# Substitutions in a minibinder against an Imm8 family immunity protein

The target is an Imm8 family immunity protein from Gammaproteobacteria.

Target sequence: RYITRKVRLKPEVKSYDCIDYDPIDTYKFDDPDDVDFWINFTIGPVDFDGGDNFQVRVATFSNIGRNESPRHCILIDKFSFSQVISKVSEFLSKCEGRDWEEVSIKLSEFMCWEFQDYKPYREE

Starting binder: MKIKKYNLNRPEDREAYKEALKKMVEENPDLKRSESVKVQVVEGDMLMEIVLLRKKSTGKLVFYARPLNTGAKGFLRKASDKELGLE

In silico complex, binder last:
């Protein structure tokens, strides 16, 4: 009856990369008003090493209609990596949970989770 | 014809996997941006594909990874040092 609950797990970005543009944080785009690509994020609990891998689409309104709401997509007027990180951090702040499974399910609403619909592999 | 597969749940495959990754780099110094070399690896109940690509923006050879037993189709991200046997 006096057992306290553990502190809730909070997610944080551990690392990022981008297949199309490297390094994504300093890459100079020829036309930042016209982008549509995916950024990879490794996200894990604060105070623990490692995490799970997610992808988020970053697209400008030149590519996506203002009445559209594509899944796992950050819509912006002009590409700015700092703006993308700020938006990702805002999403993460809403994704606390009791354990990592709960956190990762919440994160998967905003980003494409690597382990979505995981089915254990069996040889043969 | 078939992509080589390594089962890291078997200790004998761990050394062969590390050697295969080294050979992928050593044997493909001129890999073109349109080309890839692949192996598959099993650990636990996860099946991963490890893909060597020439990265468009840097021209460097980089290992990528994607799960083959999840619903995240098309998900391809940089392989971790642990997945490459470097940790």
């Amino acid at each position: 009856r006096y057992i306290t609950r553990k502190v809730r797990l909070k997610p944080e970005v551990k690392s990022y990369d981008c297949i199309d543009y490297d390094p994504i944080d300093t890459y100079k785009f020829d036309d930042p008003d016209d982008v549509d690509f995916w950024i990879n994020f490794t996200i894990g609990p604060v105070d623990f090493d490692g995490g799970d891998n997610f992808q988020v689409r970053v697209a400008t309104f030149s590519n996506i209609g203002r009445n559209e709401s594509p899944r796992h997509c950050i819509l912006i007027d002009k590409f700015s990596f700092s703006q993308v990180i700020s938006k990702v951090s805002e999403f993460l702040s809403k994704c606390e949970g009791r354990d990592w499974e709960e956190v990762s399910i919440k994160l998967s609403e905003f980003m494409c989770w690597e382990f979505q619909d995981y089915k254990p592999y069996r040889e043969e | 014809m078939k992509i080589k597969k390594y089962n890291l749940n078997r200790p004998e495959d761990r050394e062969a996997y590390k050697e295969a990754l080294k050979k992928m780099v050593e044997e493909n110094p001129d890999l073109k941006r349109s080309e890839s070399v692949k192996v598959q690896v099993v650990e636990g109940d996860m099946l991963m594909e490890i893909v060597l690509l020439r990265k468009k923006s840097t021209g460097k050879l980089v290992f990528y990874a994607r799960p083959l037993n999840t619903g995240a189709k098309g998900f391809l991200r940089k392989a971790s040092d642990k997945e490459l046997g470097l940790e």

All structures and effects on binding here are computed predictions, not measurements.

## Round 1: R to K at position 54, L to I at 76, K to P at 78

This variant is a keeper, predicted to bind better, and becomes the current lead. I76 retains leucine's contacts with target I19 and Q55, while position 54 makes no lasting contact. P78 rests against target D17, replacing a backbone hydrogen bond, and that aspartate now also engages binder K55 and Y64. Proline may help organize this patch, though its contribution is not isolated.

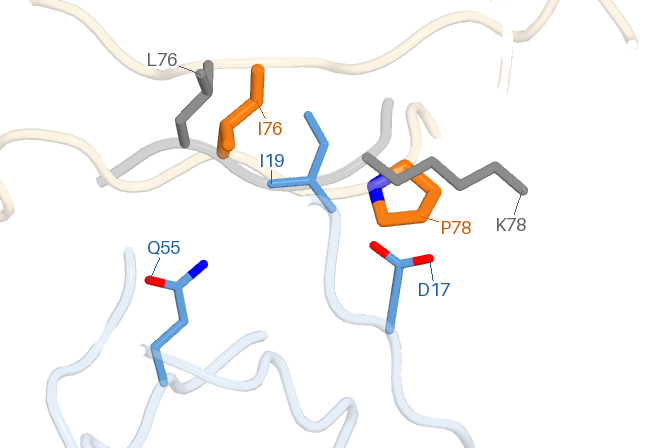
L to I at 76 and K to P at 78 (old gray, new orange), with target D17, I19 and Q55 (blue). In every panel, a dashed line is a polar contact in that particular model; the text goes by what most predictions agree on, which may be fewer bonds.

## Round 2: I to W at position 76, R to S at 77

Put simply, the modelled binder sticks about as before, so the lead stays. Tryptophan finds no new partners. S77 gives up arginine's contact with target N40 and salt bridge to target E114, but hydrogen-bonds to target N53, which may compensate.

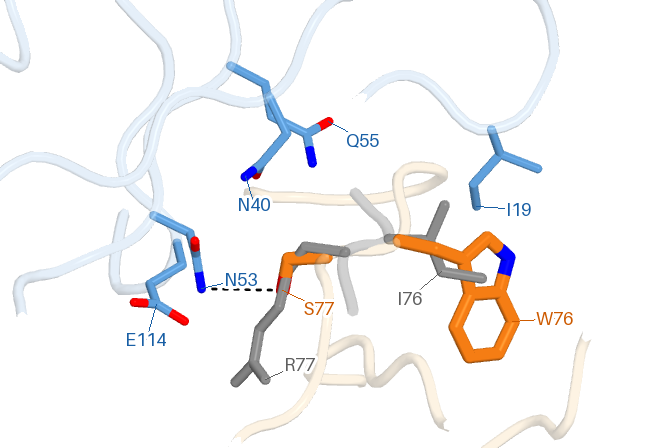
I to W at 76 and R to S at 77, with target I19, N53 and E114.

## Round 3: L to K at position 61, K to P at 73

The predicted effect on binding is positive, and both substitutions carry forward. Neither position steadily touches the target before or after, and binder P67 and A72 lose their packing against target E114. The contacts do not explain the gain.

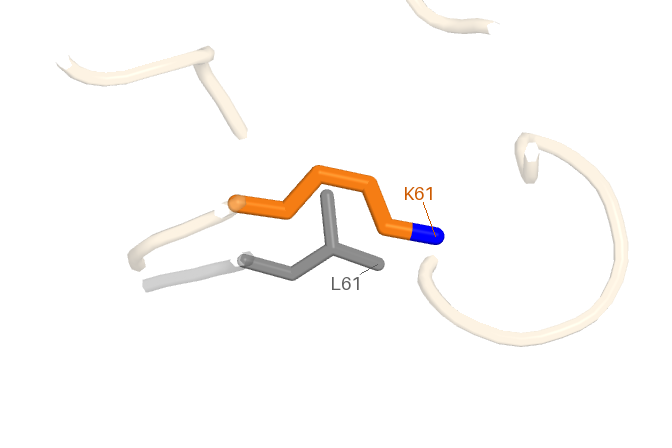
L to K at 61, with no target residue close enough to draw.

## Round 4: Y to K at position 64, T to A at 70

The prediction classes this pair as strongly affinity-reducing. A70 still meets target F115 and Y118. K64 forms a salt bridge with target D17 but sacrifices tyrosine's hydrogen bond and its packing against target D17 and I19. Charge may be a poor replacement for that ring.

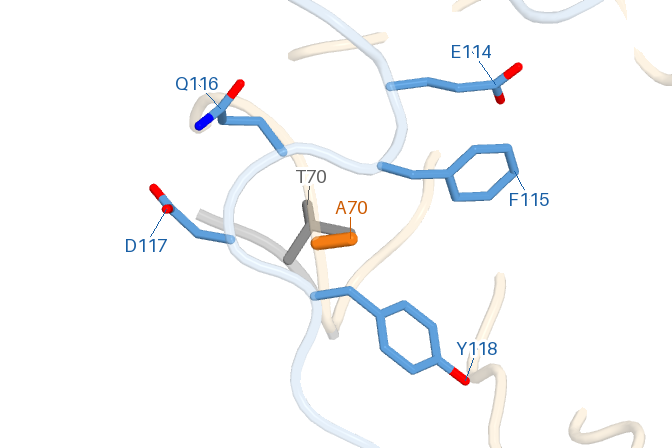
T to A at 70, with target F115 and Y118.

## Round 5: S to F at position 57, N to A at 69, T to N at 70

This sequence is expected to bind far more loosely than the lead. F57 trades hydrogen bonds with target D22 for packing against target P23 and Y27. A69 loses the bonds to target K119, and N70 leaves target F115 and Y118. The added hydrophobic contact apparently cannot cover these losses.

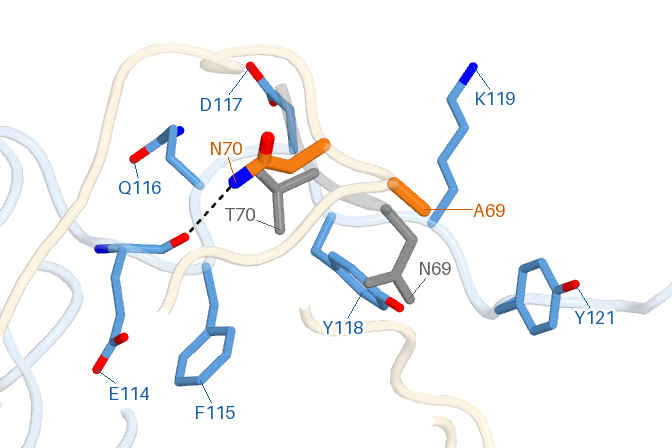
N to A at 69 and T to N at 70, with target F115, Y118 and K119.

## Round 6: K to I at position 55, Y to F at 64, P to K at 67

Built into the lead, these substitutions greatly loosen predicted binding. I55 cannot keep lysine's salt bridge to target D22, and F64 lacks the hydroxyl that bonds to target D17. K67 gains a salt bridge to target E114, seemingly too little to offset leaving both aspartates without those partners.

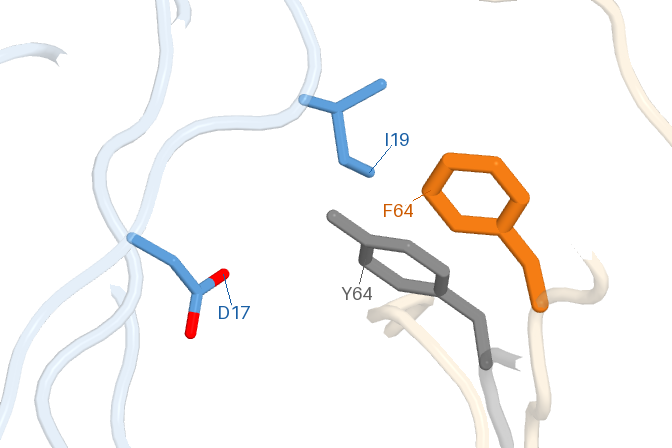
Y to F at 64, with target D17 and I19.

## Round 7: R to V at position 33, S to T at 34, F to P at 75

This variant is predicted to bind better and becomes the current lead. Positions 33 and 34 have no stable target partners. F75 lies across target residues 53–55 and 112–114, whereas the smaller P75 meets target W38 and Q55. Binder L53 now reaches target I19, and binder P67 reaches target E114 and F115, suggesting that the binder settles into a better fit.

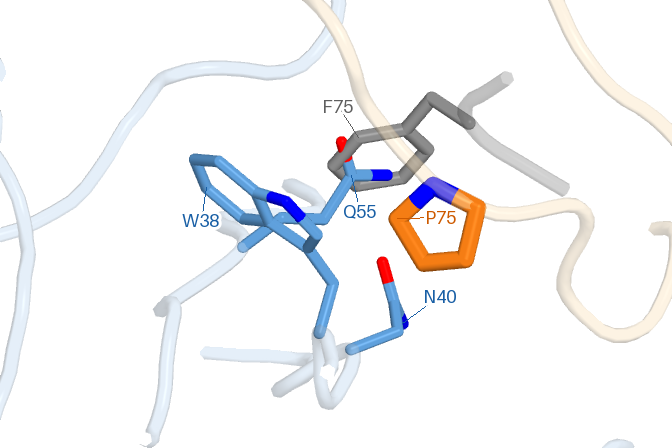
F to P at 75, the old binder overlaid on the new pose, with target W38, N40 and Q55.

## Round 8: N to D at position 7, P to A at 78

In short, the modelled binder sticks much less tightly. Position 7 has no regular target contact either way. A78 only grazes target D17, and binder Y64 also stops packing there, consistent with proline supporting this patch.

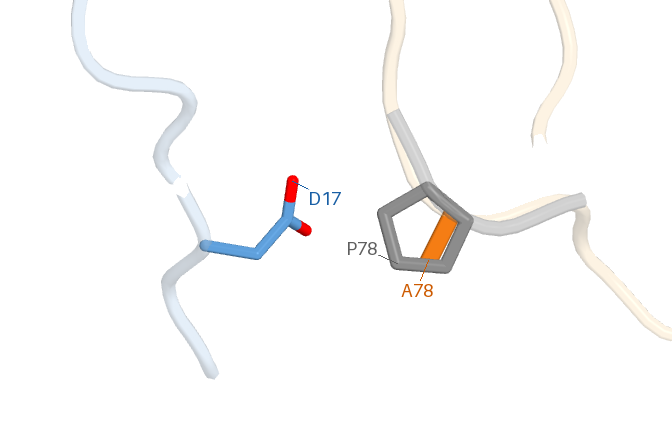
P to A at 78, with target D17.

## Round 9: P to L at position 73, G to S at 74

The computed effect on binding is strongly negative. In the lead, P73 sits against target W38, a contact leucine loses. S74 adds hydrogen bonds to target Q55 and E114, yet the loop shape that proline and glycine allow may matter more.

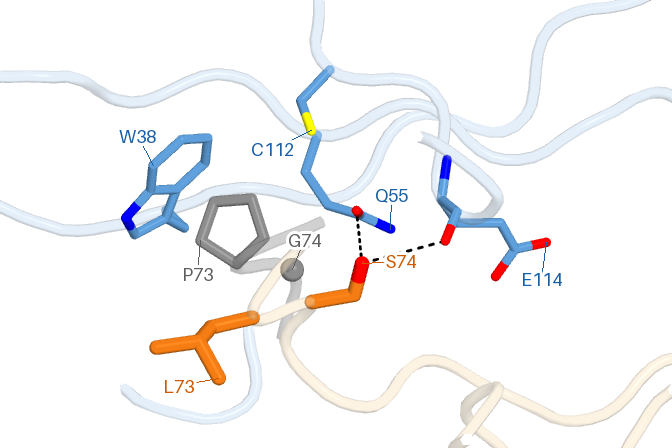
P to L at 73 and G to S at 74, with target W38, Q55 and E114.

## Round 10: V to A at position 42, K to N at 55, R to M at 77

This mutant is classed as sharply reducing predicted affinity, and it cannot be placed reliably on the target. In the lead, V42 touches target Y121, while K55 and R77 form salt bridges with target D17, D22 and E114. Removing both positive charges plausibly hurts against this acidic surface.

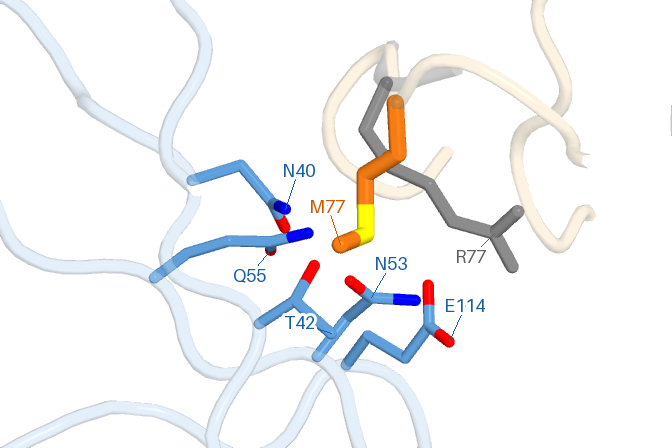
R to M at 77, overlaid on the lead's pose, with target N40, N53 and E114.

## Round 11: L to W at position 47, G to D at 71, G to E at 74

This sequence is predicted to bind far more loosely, with no dependable pose. Tryptophan may crowd target Y121, where leucine fits. The new carboxylates could repel target E114 and D117, or disturb the backbone bonds from binder G71 to target Q116 and D117.

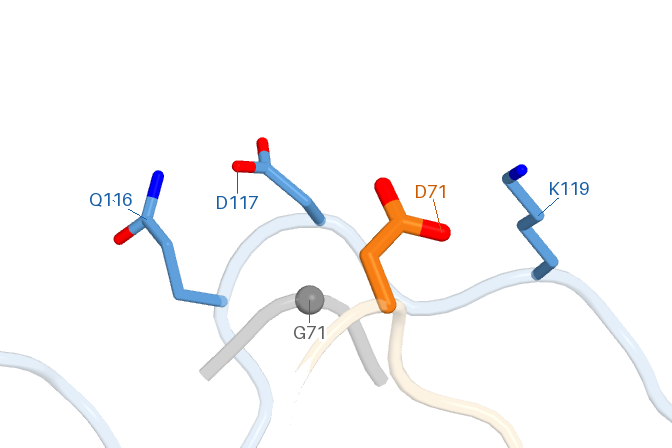
G to D at 71, overlaid on the lead's pose, with target Q116, D117 and K119.

## Round 12: L to Y at position 47, R to L at 77

Introduced into the lead, this pair greatly weakens modelled binding and leaves the placement uncertain. Tyrosine adds bulk beside target Y121, and leucine cannot replace arginine's salt bridge to target E114. Either could be responsible.

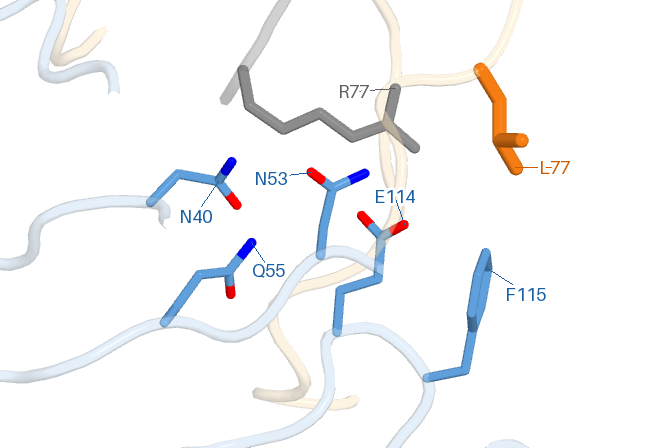
R to L at 77, overlaid on the lead's pose, with target N40, N53 and E114.

## Round 13: P to Y at position 67, P to F at 75, P to A at 78

This variant is dropped, with much worse predicted binding and no trustworthy pose. In the lead, these prolines meet target E114 and F115, W38 and Q55, and D17, respectively. Earlier leads accommodate F75, so the harm may come from the other substitutions or a combined loss of rigidity.

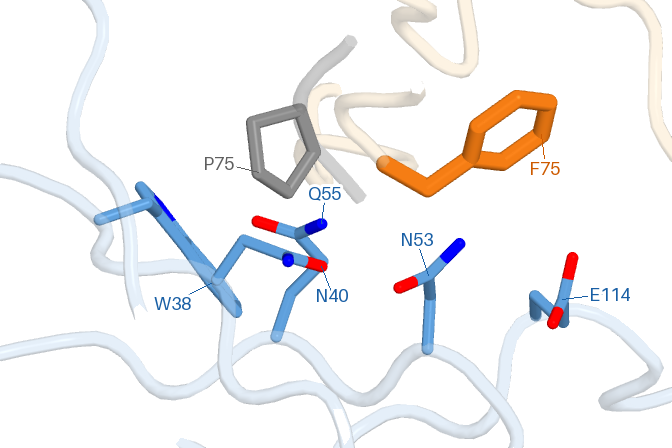
P to F at 75, with target W38 and Q55.

## Round 14: V to A at position 42, R to K at 77

Put simply, this binder is expected to hold far less tightly. A42 still touches target Y121. K77 keeps target N53 but loses target N40 and the E114 salt bridge, so equal charge does not ensure equal contacts. Round 2 tolerates those losses in an earlier lead, however, so the smaller side chain at 42 may also matter.

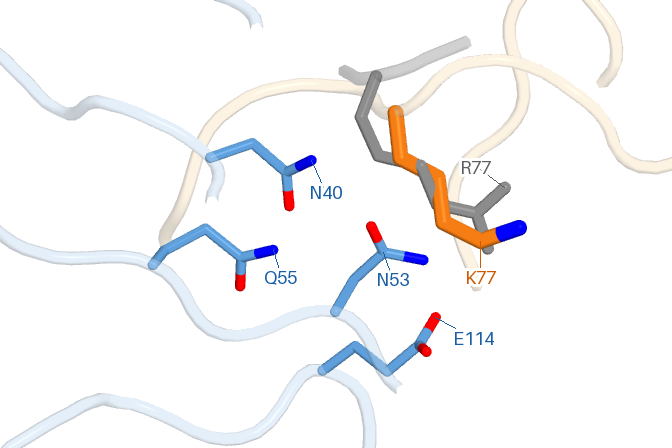
R to K at 77, with target N40, N53 and E114.

## Round 15: L to Y at position 47, S to Y at 57

The effect on predicted binding is severely negative, and the new contacts are uncertain. The lead's small S57 hydrogen-bonds to target D22 and nestles against target P23. A tyrosine may be too large there, beside target Y121, or in both places.

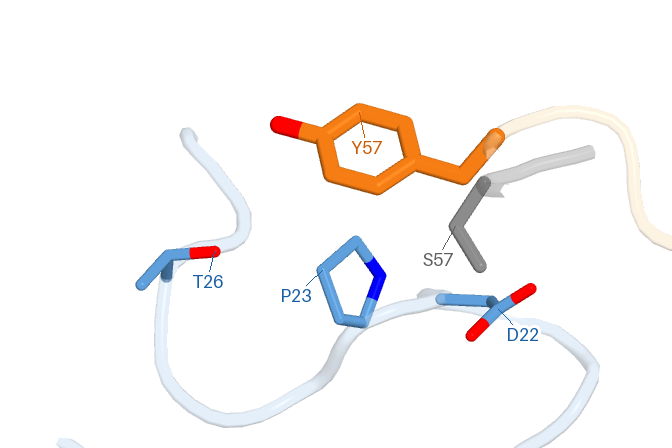
S to Y at 57, overlaid on the lead's pose, with target D22, P23 and T26.

## Round 16: D to R at position 45, N to Q at 69

The computed classification is strongly affinity-reducing, without a reliable pose. In the lead, D45 and N69 pair with the backbone of target Y121 and K119, respectively. Asparagine's side chain also bonds to that backbone, and the longer glutamine may overshoot.

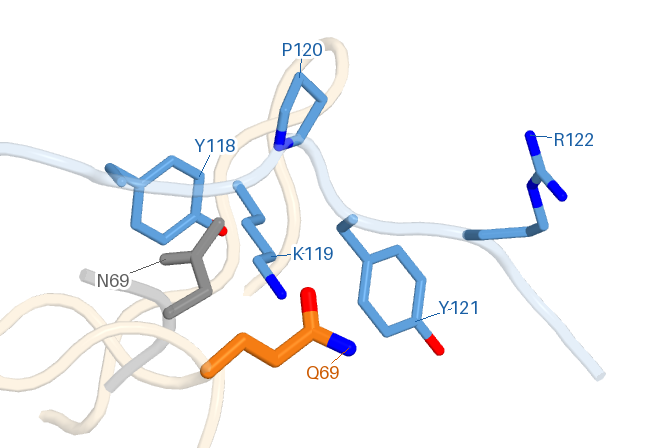
N to Q at 69, with target Y118, K119 and Y121.

## Round 17: D to R at position 45, T to R at 70, P to T at 75

This sequence is modelled as binding much more loosely, and its placement is unresolved. D45 and T70 both lie against target Y118 in the lead, where long arginines may fit poorly. Threonine could also relax the loop facing target W38.

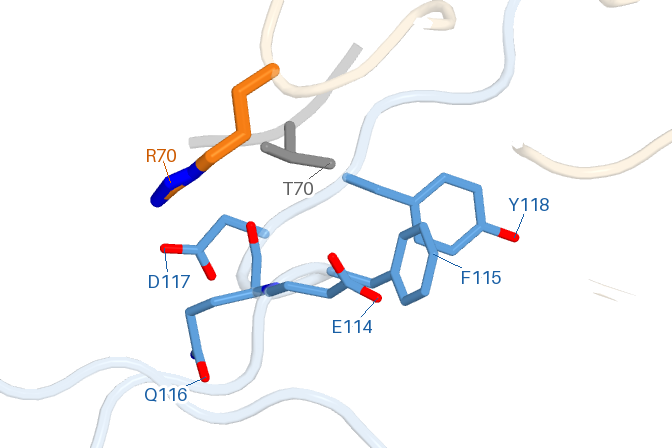
T to R at 70, overlaid on the lead's pose, with target F115 and Y118.

## Round 18: M to I at position 48, G to S at 71

Engineered into the lead, these substitutions greatly loosen predicted binding. Position 48 has no persistent target contact. S71 merely brushes target Q116 and D117, losing glycine's backbone hydrogen bonds. The loop may need a conformation that favors glycine, although an indirect effect from I48 remains possible.

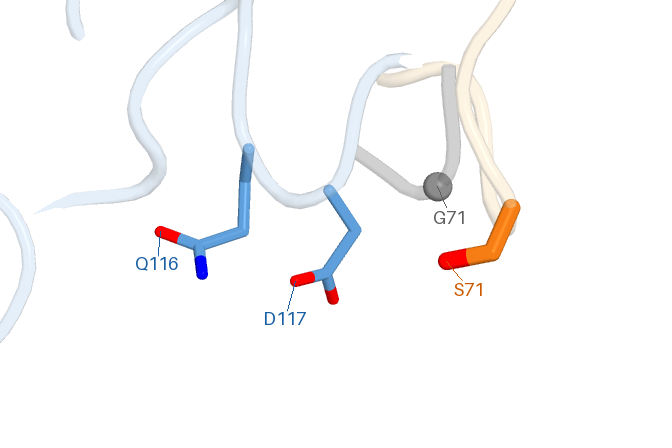
G to S at 71, with target Q116 and D117.

## What the predictions favor

The best design is the round 7 lead, which carries the substitutions from rounds 1, 3 and 7 and is predicted to bind far better than the start.

Final binder: MKIKKYNLNRPEDREAYKEALKKMVEENPDLKVTESVKVQVVEGDMLMEIVLLKKKSTGKKVFYARPLNTGAPGPIRPASDKELGLE

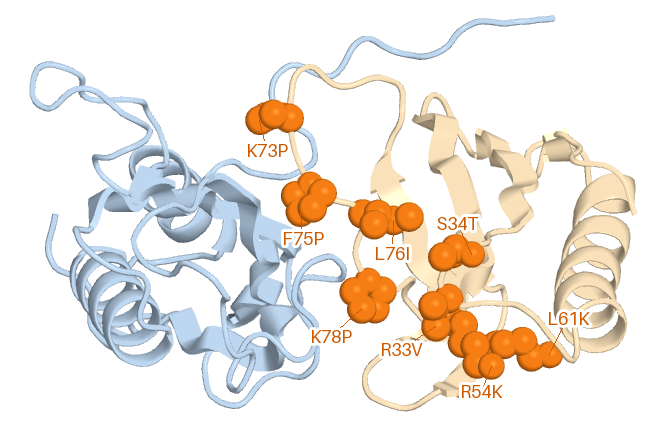
The final complex, target pale blue and binder pale orange, with side chains that differ from the start as orange spheres.

Because every round combines substitutions, preferences at single positions are inferences. Around target D17, I19 and D22, the predictions favor a binder with positive K55, small polar S57, the ring and hydroxyl of Y64, and rigid P78. Along target F115 to Y121, they favor aliphatic V42 and L47, packing from M46 and T70, and backbone pairing through D45, N69 and G71. Binder P73 and P75 suit target W38. Binder R77 bridges to target E114, though serine is tolerated alongside W76 in an earlier lead.

The predictions argue against bulky aromatics at binder positions 47 and 57, arginine at 45, and replacing the loop's glycines and prolines. They favor preserving this close fit over adding a salt bridge or hydrogen bond at its expense.